# Binding the EndoU domain-containing protein of Callosobruchus maculatus

Target sequence: MTTACMHSQSPTHPRAVESPTILRSKVAGKIGKDPKEFKDLMRLIWFNMYSRGSGRIGSSGFEHVFLAELKNNQVSGLHNWLYFSEEEKKNNANYLGYMKKVDLGNKGSVLKYHFVFHNVDKPVGSMFIGTSPELEMALYTTCFVLRADKICPLKMNGNRFIIRTYTYRYRGKNMIGSAFPEI
Starting binder, a 94-residue minibinder and the first baseline: MKKQYDLSDPEDREEYIDDLIESGALTDEELDELMQEVSLEVLEFLMDSLNEEEREIAREVMEKLRKGEMEALSAIAVVVIARFRRFFRGDDDQ

This is the structural model for those sequences.
């Protein structure tokens, strides 16, 4: 009699070899192989204008993520601390405290917080704090290319958080609809 | 998670990995190892598309990543920043 029952386990977790080959295919299809393709991709996913309803062009990934959008007495976007700080100086935004903070070391932090923007209450928002705009865009771009509409797990300064990116499809093109950290 | 995967099929392997990440089934250590492998594979794939300056940056971050001195997707982000800065400078090797 053999020891077959001792060795008849199904795989339950990925091992190193098989996952990366599949992700390589995704990267090749999305990032582009030369500087022009990369430039065209950045213009497409961040800066192409689109409509979020009614057919009127008025949004972009950059506007939503790094600035803010107001619609139907609700605030969306507003995930960049530099823009938020400028709006606070103008008395257009008011920070009302945080619920959670994750320390990213010398790179900054991630904050889960409550605010008011142009008199519209946002009970829970999230934002990188103290991070450079280049780092924020690079992290969001990486997560969108590799894991759009899925959890993008990150670890910085030994601390875990995720980034969520969402696709907005407009006229046959996939662009960033939203991007933000989550803790 | 799906109940069945054919792990010899690349599309099922990708779906299985995605489902593991989304479900939270991986331990922290398993997730770190997976993300390190993913990041190294992506960086190696990108290497041919980078200019000399960017390739030096990529080699440095890959070395740090292999040594555990740099965090996985952060290493990719560093290379993306370098490409992004060239994009905004308008400096393409025409």
């Amino acid at each position: 009699m053999t020891t077959a029952c001792m060795h008849s386990q199904s795989p339950t977790h990925p091992r190193a070899v098989e996952s990366p080959t599949i992700l390589r295919s995704k990267v090749a299809g999305k990032i582009g192989k030369d500087p022009k393709e990369f430039k065209d991709l950045m213009r497409l996913i961040w800066f192409n204008m689109y409509s979020r309803g009614s057919g009127r062009i008025g949004s972009s990934g950059f506007e939503h993520v790094f600035l803010a959008e107001l619609k139907n007495n609700q605030v969306s976007g507003l995930h960049n601390w530099l823009y938020f700080s400028e709006e606070e100086k103008k008395n257009n935004a008011n920070y009302l405290g945080y619920m959670k903070k994750v320390d990213l070391g010398n790179k900054g932090s991630v904050l889960k917080y409550h605010f008011v923007f142009h008199n519209v209450d946002k009970p829970v928002g999230s934002m990188f704090i103290g991070t450079s705009p280049e780092l924020e865009m690079a992290l969001y771009t990486t997560c969108f290319v590799l894991r759009a509409d899925k959890i993008c797990p990150l670890k910085m300064n030994g601390n875990r958080f995720i980034i969520r990116t969402y696709t907005y499809r407009y006229r046959g093109k996939n662009m960033i609809g939203s991007a933000f950290p989550e803790i | 998670m799906k109940k069945q995967y054919d792990l010899s099929d690349p599309e099922d392997r990708e779906e299985y990995i995605d489902d593991l990440i989304e479900s939270g089934a991986l331990t922290d250590e398993e997730l770190d190892e997976l993300m390190q492998e993913v990041s190294l594979e992506v960086l190696e794939f990108l290497m041919d598309s980078l200019n000399e300056e960017e390739r030096e940056i990529a080699r440095e971050v890959m070395e740090k990543l292999r040594k555990g001195e740099m965090e996985a997707l952060s290493a990719i982000a560093v290379v993306v920043i370098a490409r992004f800065r060239r994009f905004f400078r308008g400096d393409d090797d025409q």

Every structure here is a computed model, and whether each change strengthens or weakens binding is likewise a computational prediction that no measurement has confirmed.

## Helix 1 and the start of helix 2

Problem: Say whether the replacement E14->Q in the binder hurts or helps its predicted binding to the target.

Solution: Hurts, according to the prediction. In the baseline, E14 on the binder's first helix lies against I22 and K26 of the target and forms a salt bridge with K26. Glutamine is close to glutamate in size but carries no charge, so the likely cost is that ion pair. The model does not place Q14 reliably, so its new contacts cannot be read. The baseline keeps E14.

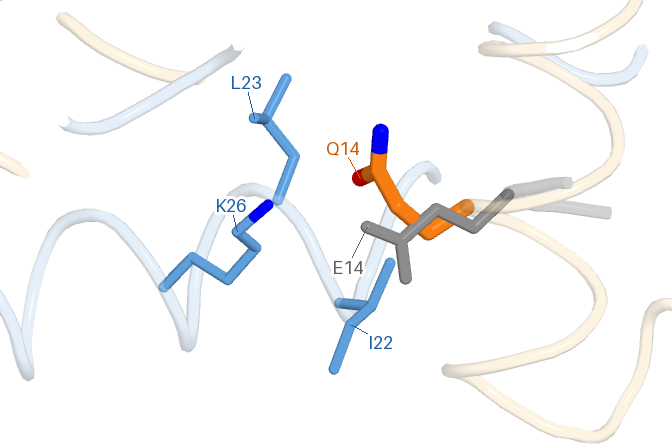
Binder E14->Q near target residues I22, L23 and K26, with the old side chain in gray, the new one in orange and the target in blue. Each close-up shows one of several predicted models, with close polar atoms joined by dashes; the text follows the consensus of the predictions, so the two can differ.

Problem: Would the binder be predicted to bind better or worse after D28->W, R83->Y and F87->Y together?

Solution: Worse, by a large predicted margin. In the baseline, D28 on helix 2 forms a salt bridge with target R160 and also bonds to it through its own backbone. On helix 4, R83 rests on target F38, and F87 covers target K39 and M42. None of the three new side chains is positioned with confidence. Tryptophan cannot replace the negative charge facing R160, which may explain part of the loss, but this variant cannot divide the blame among its three replacements. The baseline is unchanged.

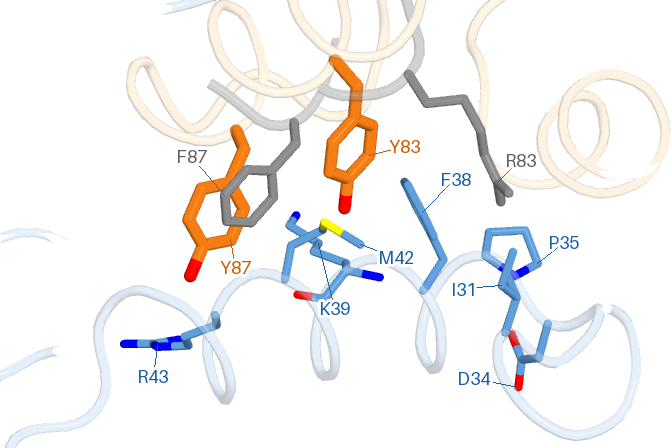
Binder R83->Y and F87->Y near target residues I31, D34, P35, F38, K39, M42 and R43.

Problem: Does the E30->K variant show enhanced predicted affinity over the baseline?

Solution: No, the predicted affinity is comparable. E30, on helix 2, only grazes target H13 and R15, and K30 makes no lasting contact. With so little touching the target here, even a reversed charge may have little to act on. The modelled pose does move: binder E14 now pairs with target R147, and L26 meets P153 and bonds to R160 through its backbone. In exchange, E14 loses its packing on K26, I21 its packing on R147, and E22 its salt bridge with R147. The variant is not carried forward.

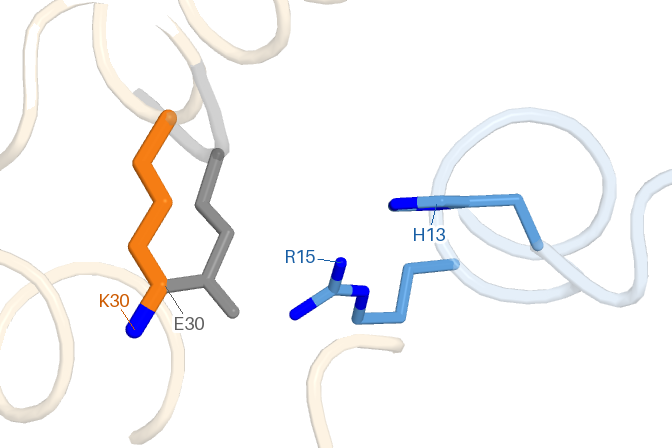
Binder E30->K near target residues H13 and R15.

Problem: Describe the change in predicted affinity resulting from R13->Y, D18->A and A25->W.

Solution: Predicted affinity falls. R13 and D18 are on helix 1, and A25 is in the loop that follows. In the baseline, R13 packs against target I22, D18 forms salt bridges with target R147 and K150, and A25 makes only slight contact with target H13. Alanine has no charge to offer those two basic residues, a plausible source of the loss, though the three replacements are not separated. The new side chains have no dependable placement. The baseline stands.

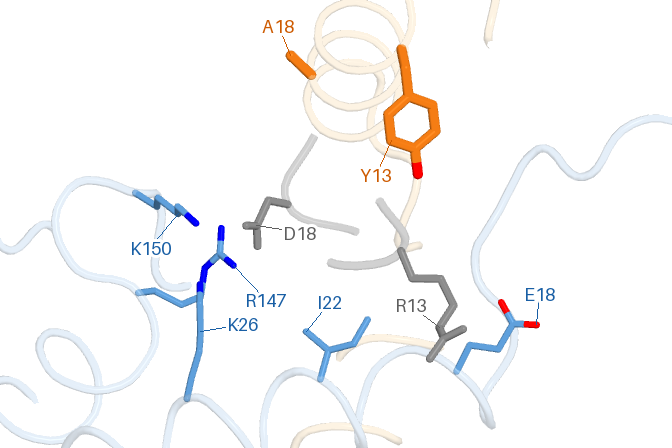
Binder R13->Y and D18->A near target residues E18, I22, K26, R147 and K150, with the variant laid onto the earlier design's pose.

## Helix 4 against the target's helices

Problem: Say whether A77->L in the binder hurts or helps predicted binding to the target.

Solution: Hurts, the model suggests. A77 sits on helix 4 of the binder, against A138 and L139 of the target. Leucine is also nonpolar, so greasiness is not what changes; size is. The likeliest reading is that the space beside A138 is too tight for the larger side chain, although the model gives no trustworthy position for L77. A77 stays in the baseline.

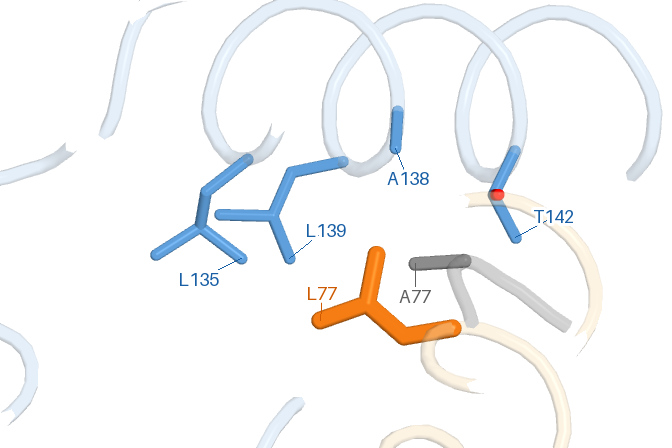
Binder A77->L near target residues L135, A138, L139 and T142.

Problem: Would the binder be predicted to bind better or worse after L46->I, V80->I and F87->K?

Solution: Much worse, apparently. In the baseline, L46 on helix 2 packs against target I31, while on helix 4 V80 packs against target A138 and F87 against target K39 and M42. The first two replacements swap one nonpolar side chain for another. The third brings a positive charge close to K39, which is also positive, so repulsion may contribute. That remains an inference, since the three changes arrive together and none is confidently placed. The baseline keeps all three original residues.

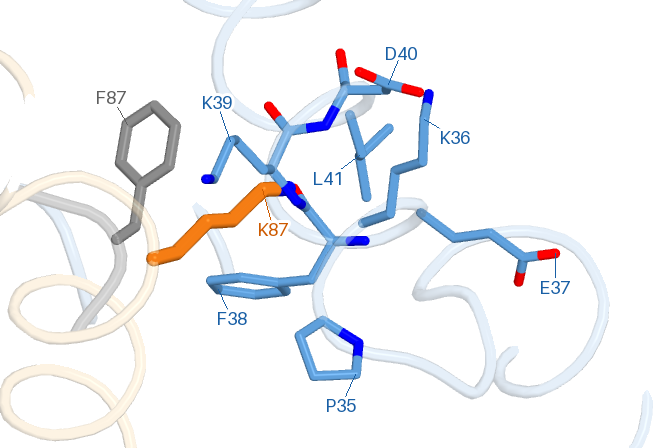
Binder F87->K near target residues P35, K36, E37, F38, K39, D40 and L41, with the variant laid onto the earlier design's pose.

Problem: Does the F87->A variant show enhanced predicted affinity over the baseline?

Solution: Yes, strongly enhanced. A87 packs on target F38 and K39, giving up the old contact with M42, and its backbone bonds to K39. Elsewhere, binder R83 gains a hydrogen bond to the backbone of target G32, R85 gains a salt bridge with target E134, and E14 reaches target L23. Alanine is much smaller than phenylalanine, tyrosine or lysine, so relief of crowding is a reasonable explanation. This is a single replacement, so the predicted gain belongs to it. The variant becomes the new baseline, with A87.

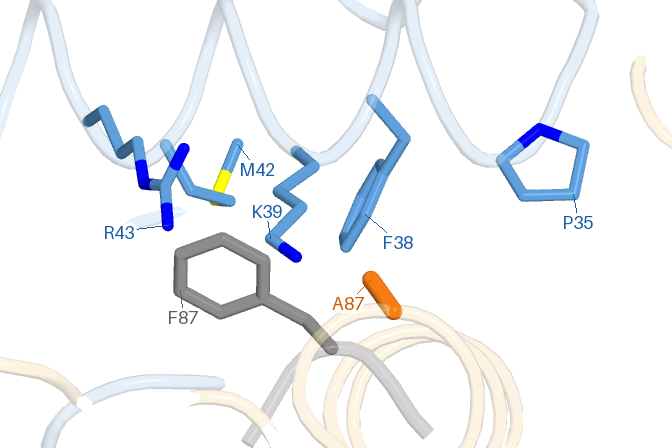
Binder F87->A near target residues P35, F38, K39, M42 and R43.

## Acidic positions facing K155 and R160

Problem: Describe the change in predicted affinity resulting from D28->W alone.

Solution: Predicted affinity falls sharply. In the current baseline, D28 packs on target R160 and forms a salt bridge with it. Tryptophan is large and uncharged, so it cannot keep that ion pair, which probably accounts for much of the loss. W28 itself is not confidently modelled. The same replacement appeared earlier in a group of three; here it is isolated, and it is damaging by itself. The baseline retains D28.

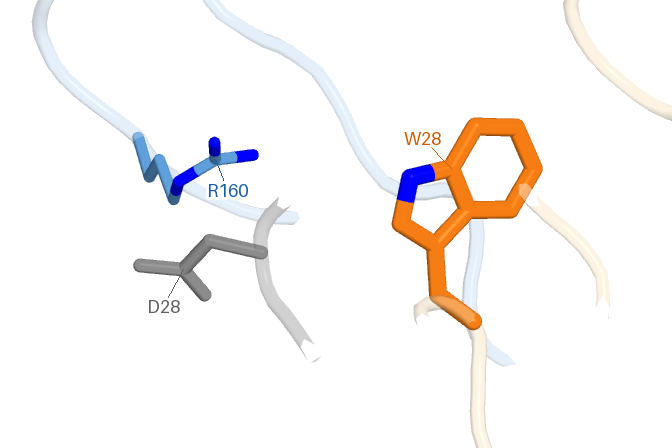
Binder D28->W near target residue R160, with the variant laid onto the earlier design's pose.

Problem: Say whether E14->Y, D32->K and L73->A hurt or help the binder's predicted binding to the target.

Solution: They hurt it badly, in the prediction. In the baseline, E14 on helix 1 packs on target I22 and L23, D32 on helix 2 forms salt bridges with target K155 and R160, and L73 at the start of helix 4 packs on target L154. Lysine at 32 would set a positive charge against two others, the clearest likely fault. The shares of the other two replacements remain unknown, and no new side chain is placed reliably. The baseline does not change.

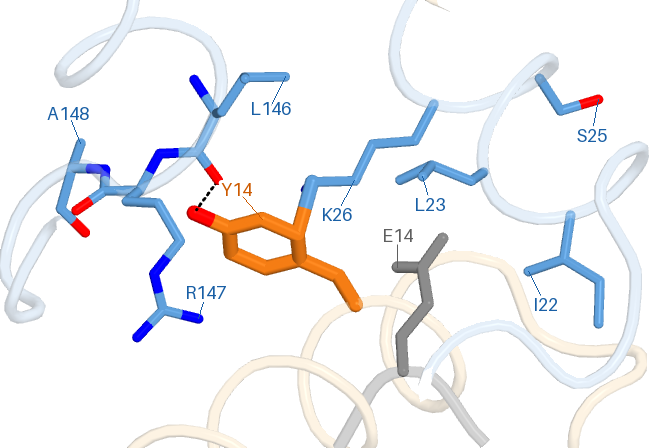
Binder E14->Y near target residues I22, L23, S25, K26, L146, R147 and A148.

## Helix 2 beside L23 and I31, with partners on helix 4

Problem: Would the binder be predicted to bind better or worse after F45->G, L46->M and S74->E?

Solution: Better. On helix 2, F45 has only a faint contact with target A28, and L46 packs on target I31; neither G45 nor M46 holds a steady contact in this model. On helix 4, S74 merely brushes target K155 and M156, whereas E74 forms a salt bridge with target K107. That new pairing of opposite charges is the most visible candidate for the gain, but the three replacements are not tested apart. One contact disappears: binder E71 no longer bonds to the backbone of target G158. The new baseline carries G45, M46 and E74.

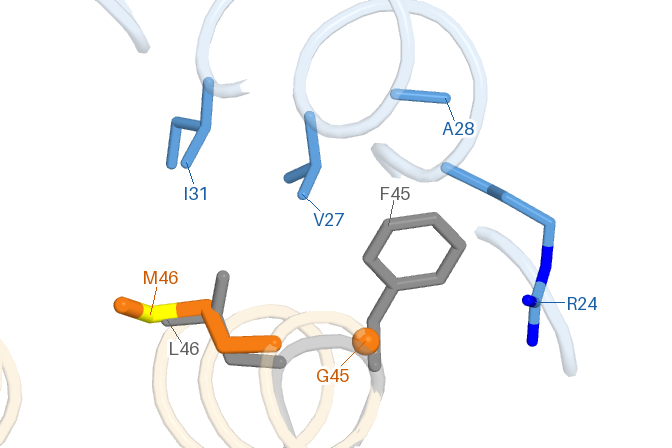
Binder L46->M and F45->G near target residues R24, V27, A28 and I31.

Problem: Does the variant with K3->W, L20->S and V38->F show enhanced predicted affinity over the baseline?

Solution: No, it is predicted to be comparable. K3, near the start of the chain, and L20, on helix 1, have no steady target contact in the baseline. W3 gains only a light touch on target Q9, and S20 gains nothing. On helix 2, V38 packs on target L23; the larger F38 keeps that contact and adds target L146. The extra nonpolar contact brings no clear predicted benefit, and the contacts do not show why. The baseline remains as it was.

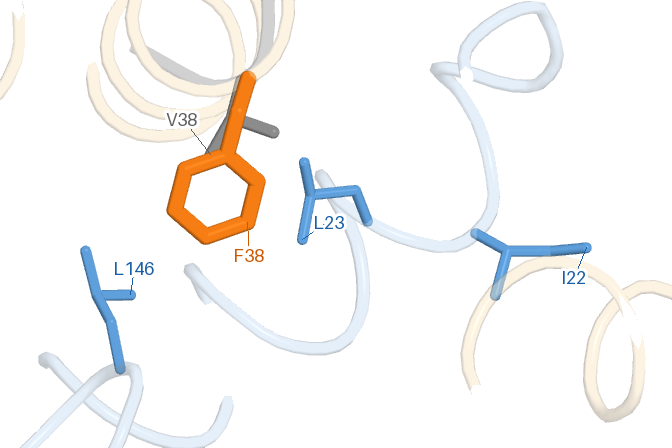
Binder V38->F near target residues I22, L23 and L146.

Problem: Describe the change in predicted affinity resulting from E41->Y, E74->D and F84->A.

Solution: Predicted affinity drops steeply. On helix 2, E41 packs on target T21 and I22 and bonds to the backbone of T21, I22 and L23; Y41 packs on target P20 and R24 instead. On helix 4, D74 keeps the salt bridge with target K107, so that contact survives. F84 packs on target F38, M42 and M137, but the much smaller A84 reaches only F38. Lost nonpolar cover at 84 and lost hydrogen bonds at 41 are both plausible causes, which this variant cannot rank. The baseline keeps E41, E74 and F84.

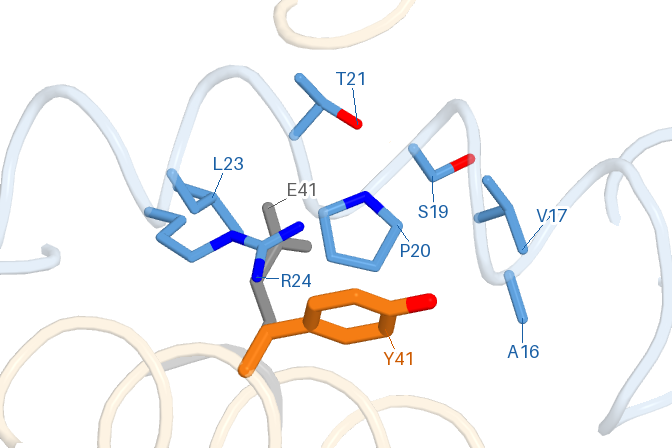
Binder E41->Y near target residues A16, V17, S19, P20, T21, L23 and R24.

## Fine adjustments across the helices

Problem: Say whether Y16->F, E37->D and A77->K hurt or help the binder's predicted binding to the target.

Solution: They hurt it, and by a wide predicted margin. Y16 on helix 1 has slight contact with target H13 and P14, and E37 on helix 2 has no steady contact. A77 on helix 4 is the one well-packed residue of the three, lying on target A138 and L139. A long, charged lysine is a poor match for those nonpolar neighbors, so it is the chief suspect, though not a proven one. The new side chains are not confidently placed. The baseline still has A77.

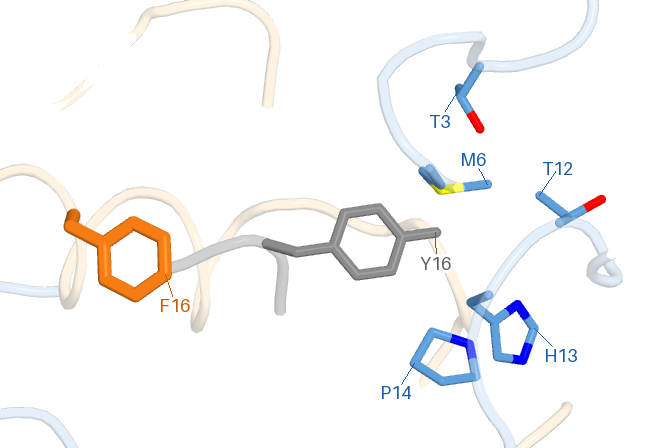
Binder Y16->F near target residues T3, M6, T12, H13 and P14, with the variant laid onto the earlier design's pose.

Problem: Would the binder be predicted to bind better or worse after D28->E?

Solution: Neither; it should be similar. E28 still packs on target R160 and still forms the salt bridge. Glutamate is slightly longer than aspartate but has the same negative charge, which is probably why little changes. The baseline keeps D28.

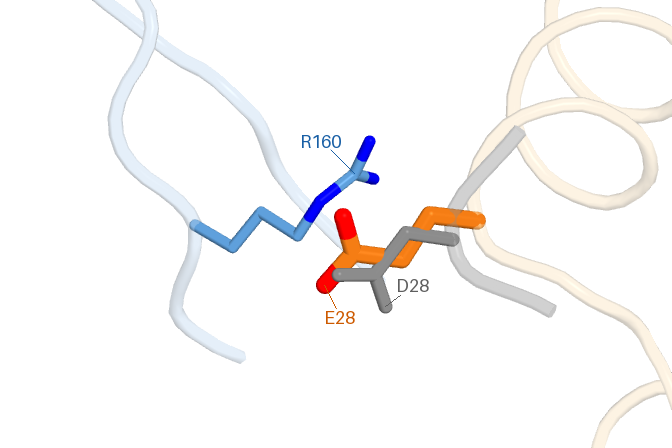
Binder D28->E near target residue R160.

Problem: Does the variant with Q36->R, E71->D, L73->I and F84->M show enhanced predicted affinity over the baseline?

Solution: Yes, enhanced. Position 36, on helix 2, has no steady contact before or after. D71, in the loop before helix 4, packs on target L154 as well as K155 and bonds to the backbone of K155. I73 adds target T142 and C152 to L154, and M84 keeps target F38, M42 and M137 while adding E134 and A138. The pose also shifts, bringing binder D28 into a salt bridge with target K155. Wider nonpolar contact at 73 and 84 may help, but the four replacements share the credit. All four enter the baseline.

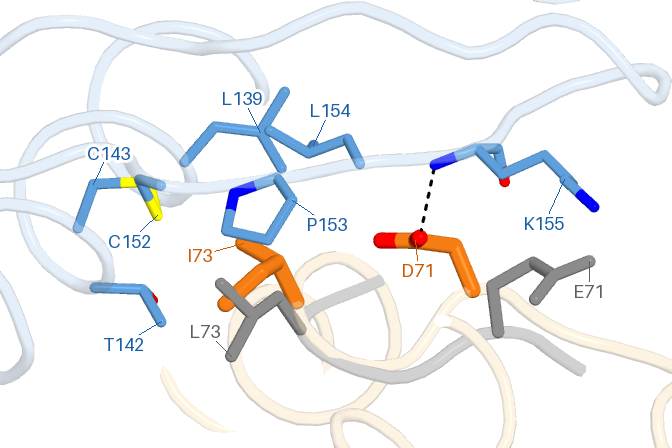
Binder L73->I and E71->D near target residues L139, T142, C143, C152, P153, L154 and K155.

## The completed interface

This last baseline is the best design overall, predicted to bind far better than the start, and its interface is modelled with confidence. It combines Q36->R, F45->G, L46->M, E71->D, L73->I, S74->E, F84->M and F87->A.

Final binder sequence: MKKQYDLSDPEDREEYIDDLIESGALTDEELDELMREVSLEVLEGMMDSLNEEEREIAREVMEKLRKGEMDAIEAIAVVVIARMRRAFRGDDDQ

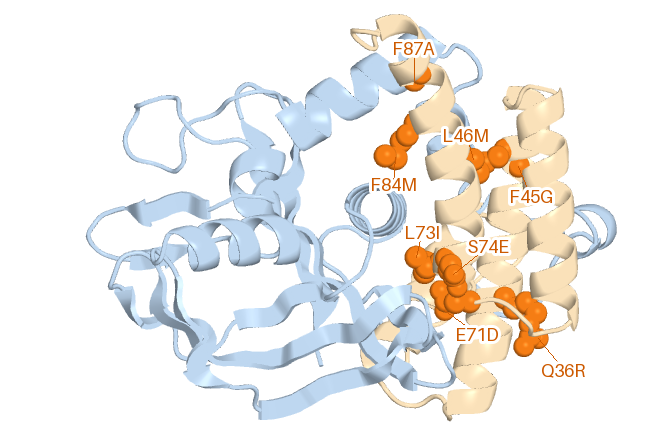
The whole final complex, with the target in pale blue, the binder in pale orange and the side chains that differ from the start as orange spheres.

## What this target wants from a binder

The predictions favor acidic side chains opposite the target's basic patch. Binder D18 and E22 face R147 and K150, while D28 and D32 face K155 and R160. Position 28 is the best tested: aspartate and glutamate are about equal, and tryptophan alone is strongly unfavorable. Losing the acid at 18 or reversing it at 32 coincides with weaker predicted binding, but only in grouped variants. E74 is a promising partner for K107, with the same caution. At 14, glutamate is favored over glutamine in a direct comparison.

Helix 4 needs nonpolar side chains of the right size. Alanine suits 77, beside A138 and L139: leucine alone is worse, and lysine appears in a much weaker group. Alanine also suits 87, near F38 and K39, where replacing phenylalanine gives a large predicted gain by itself. Positions 73 and 84 seem to want fuller nonpolar side chains, such as isoleucine and methionine, since alanine at either appears only in groups that fall sharply.

What to avoid, then, is bulk at 77 and 87, positive charge facing the basic patch, and the loss of an acid that already has a partner. Extra contact is not a goal in itself: phenylalanine at 38 touches more of the target, yet its variant is predicted to bind no better.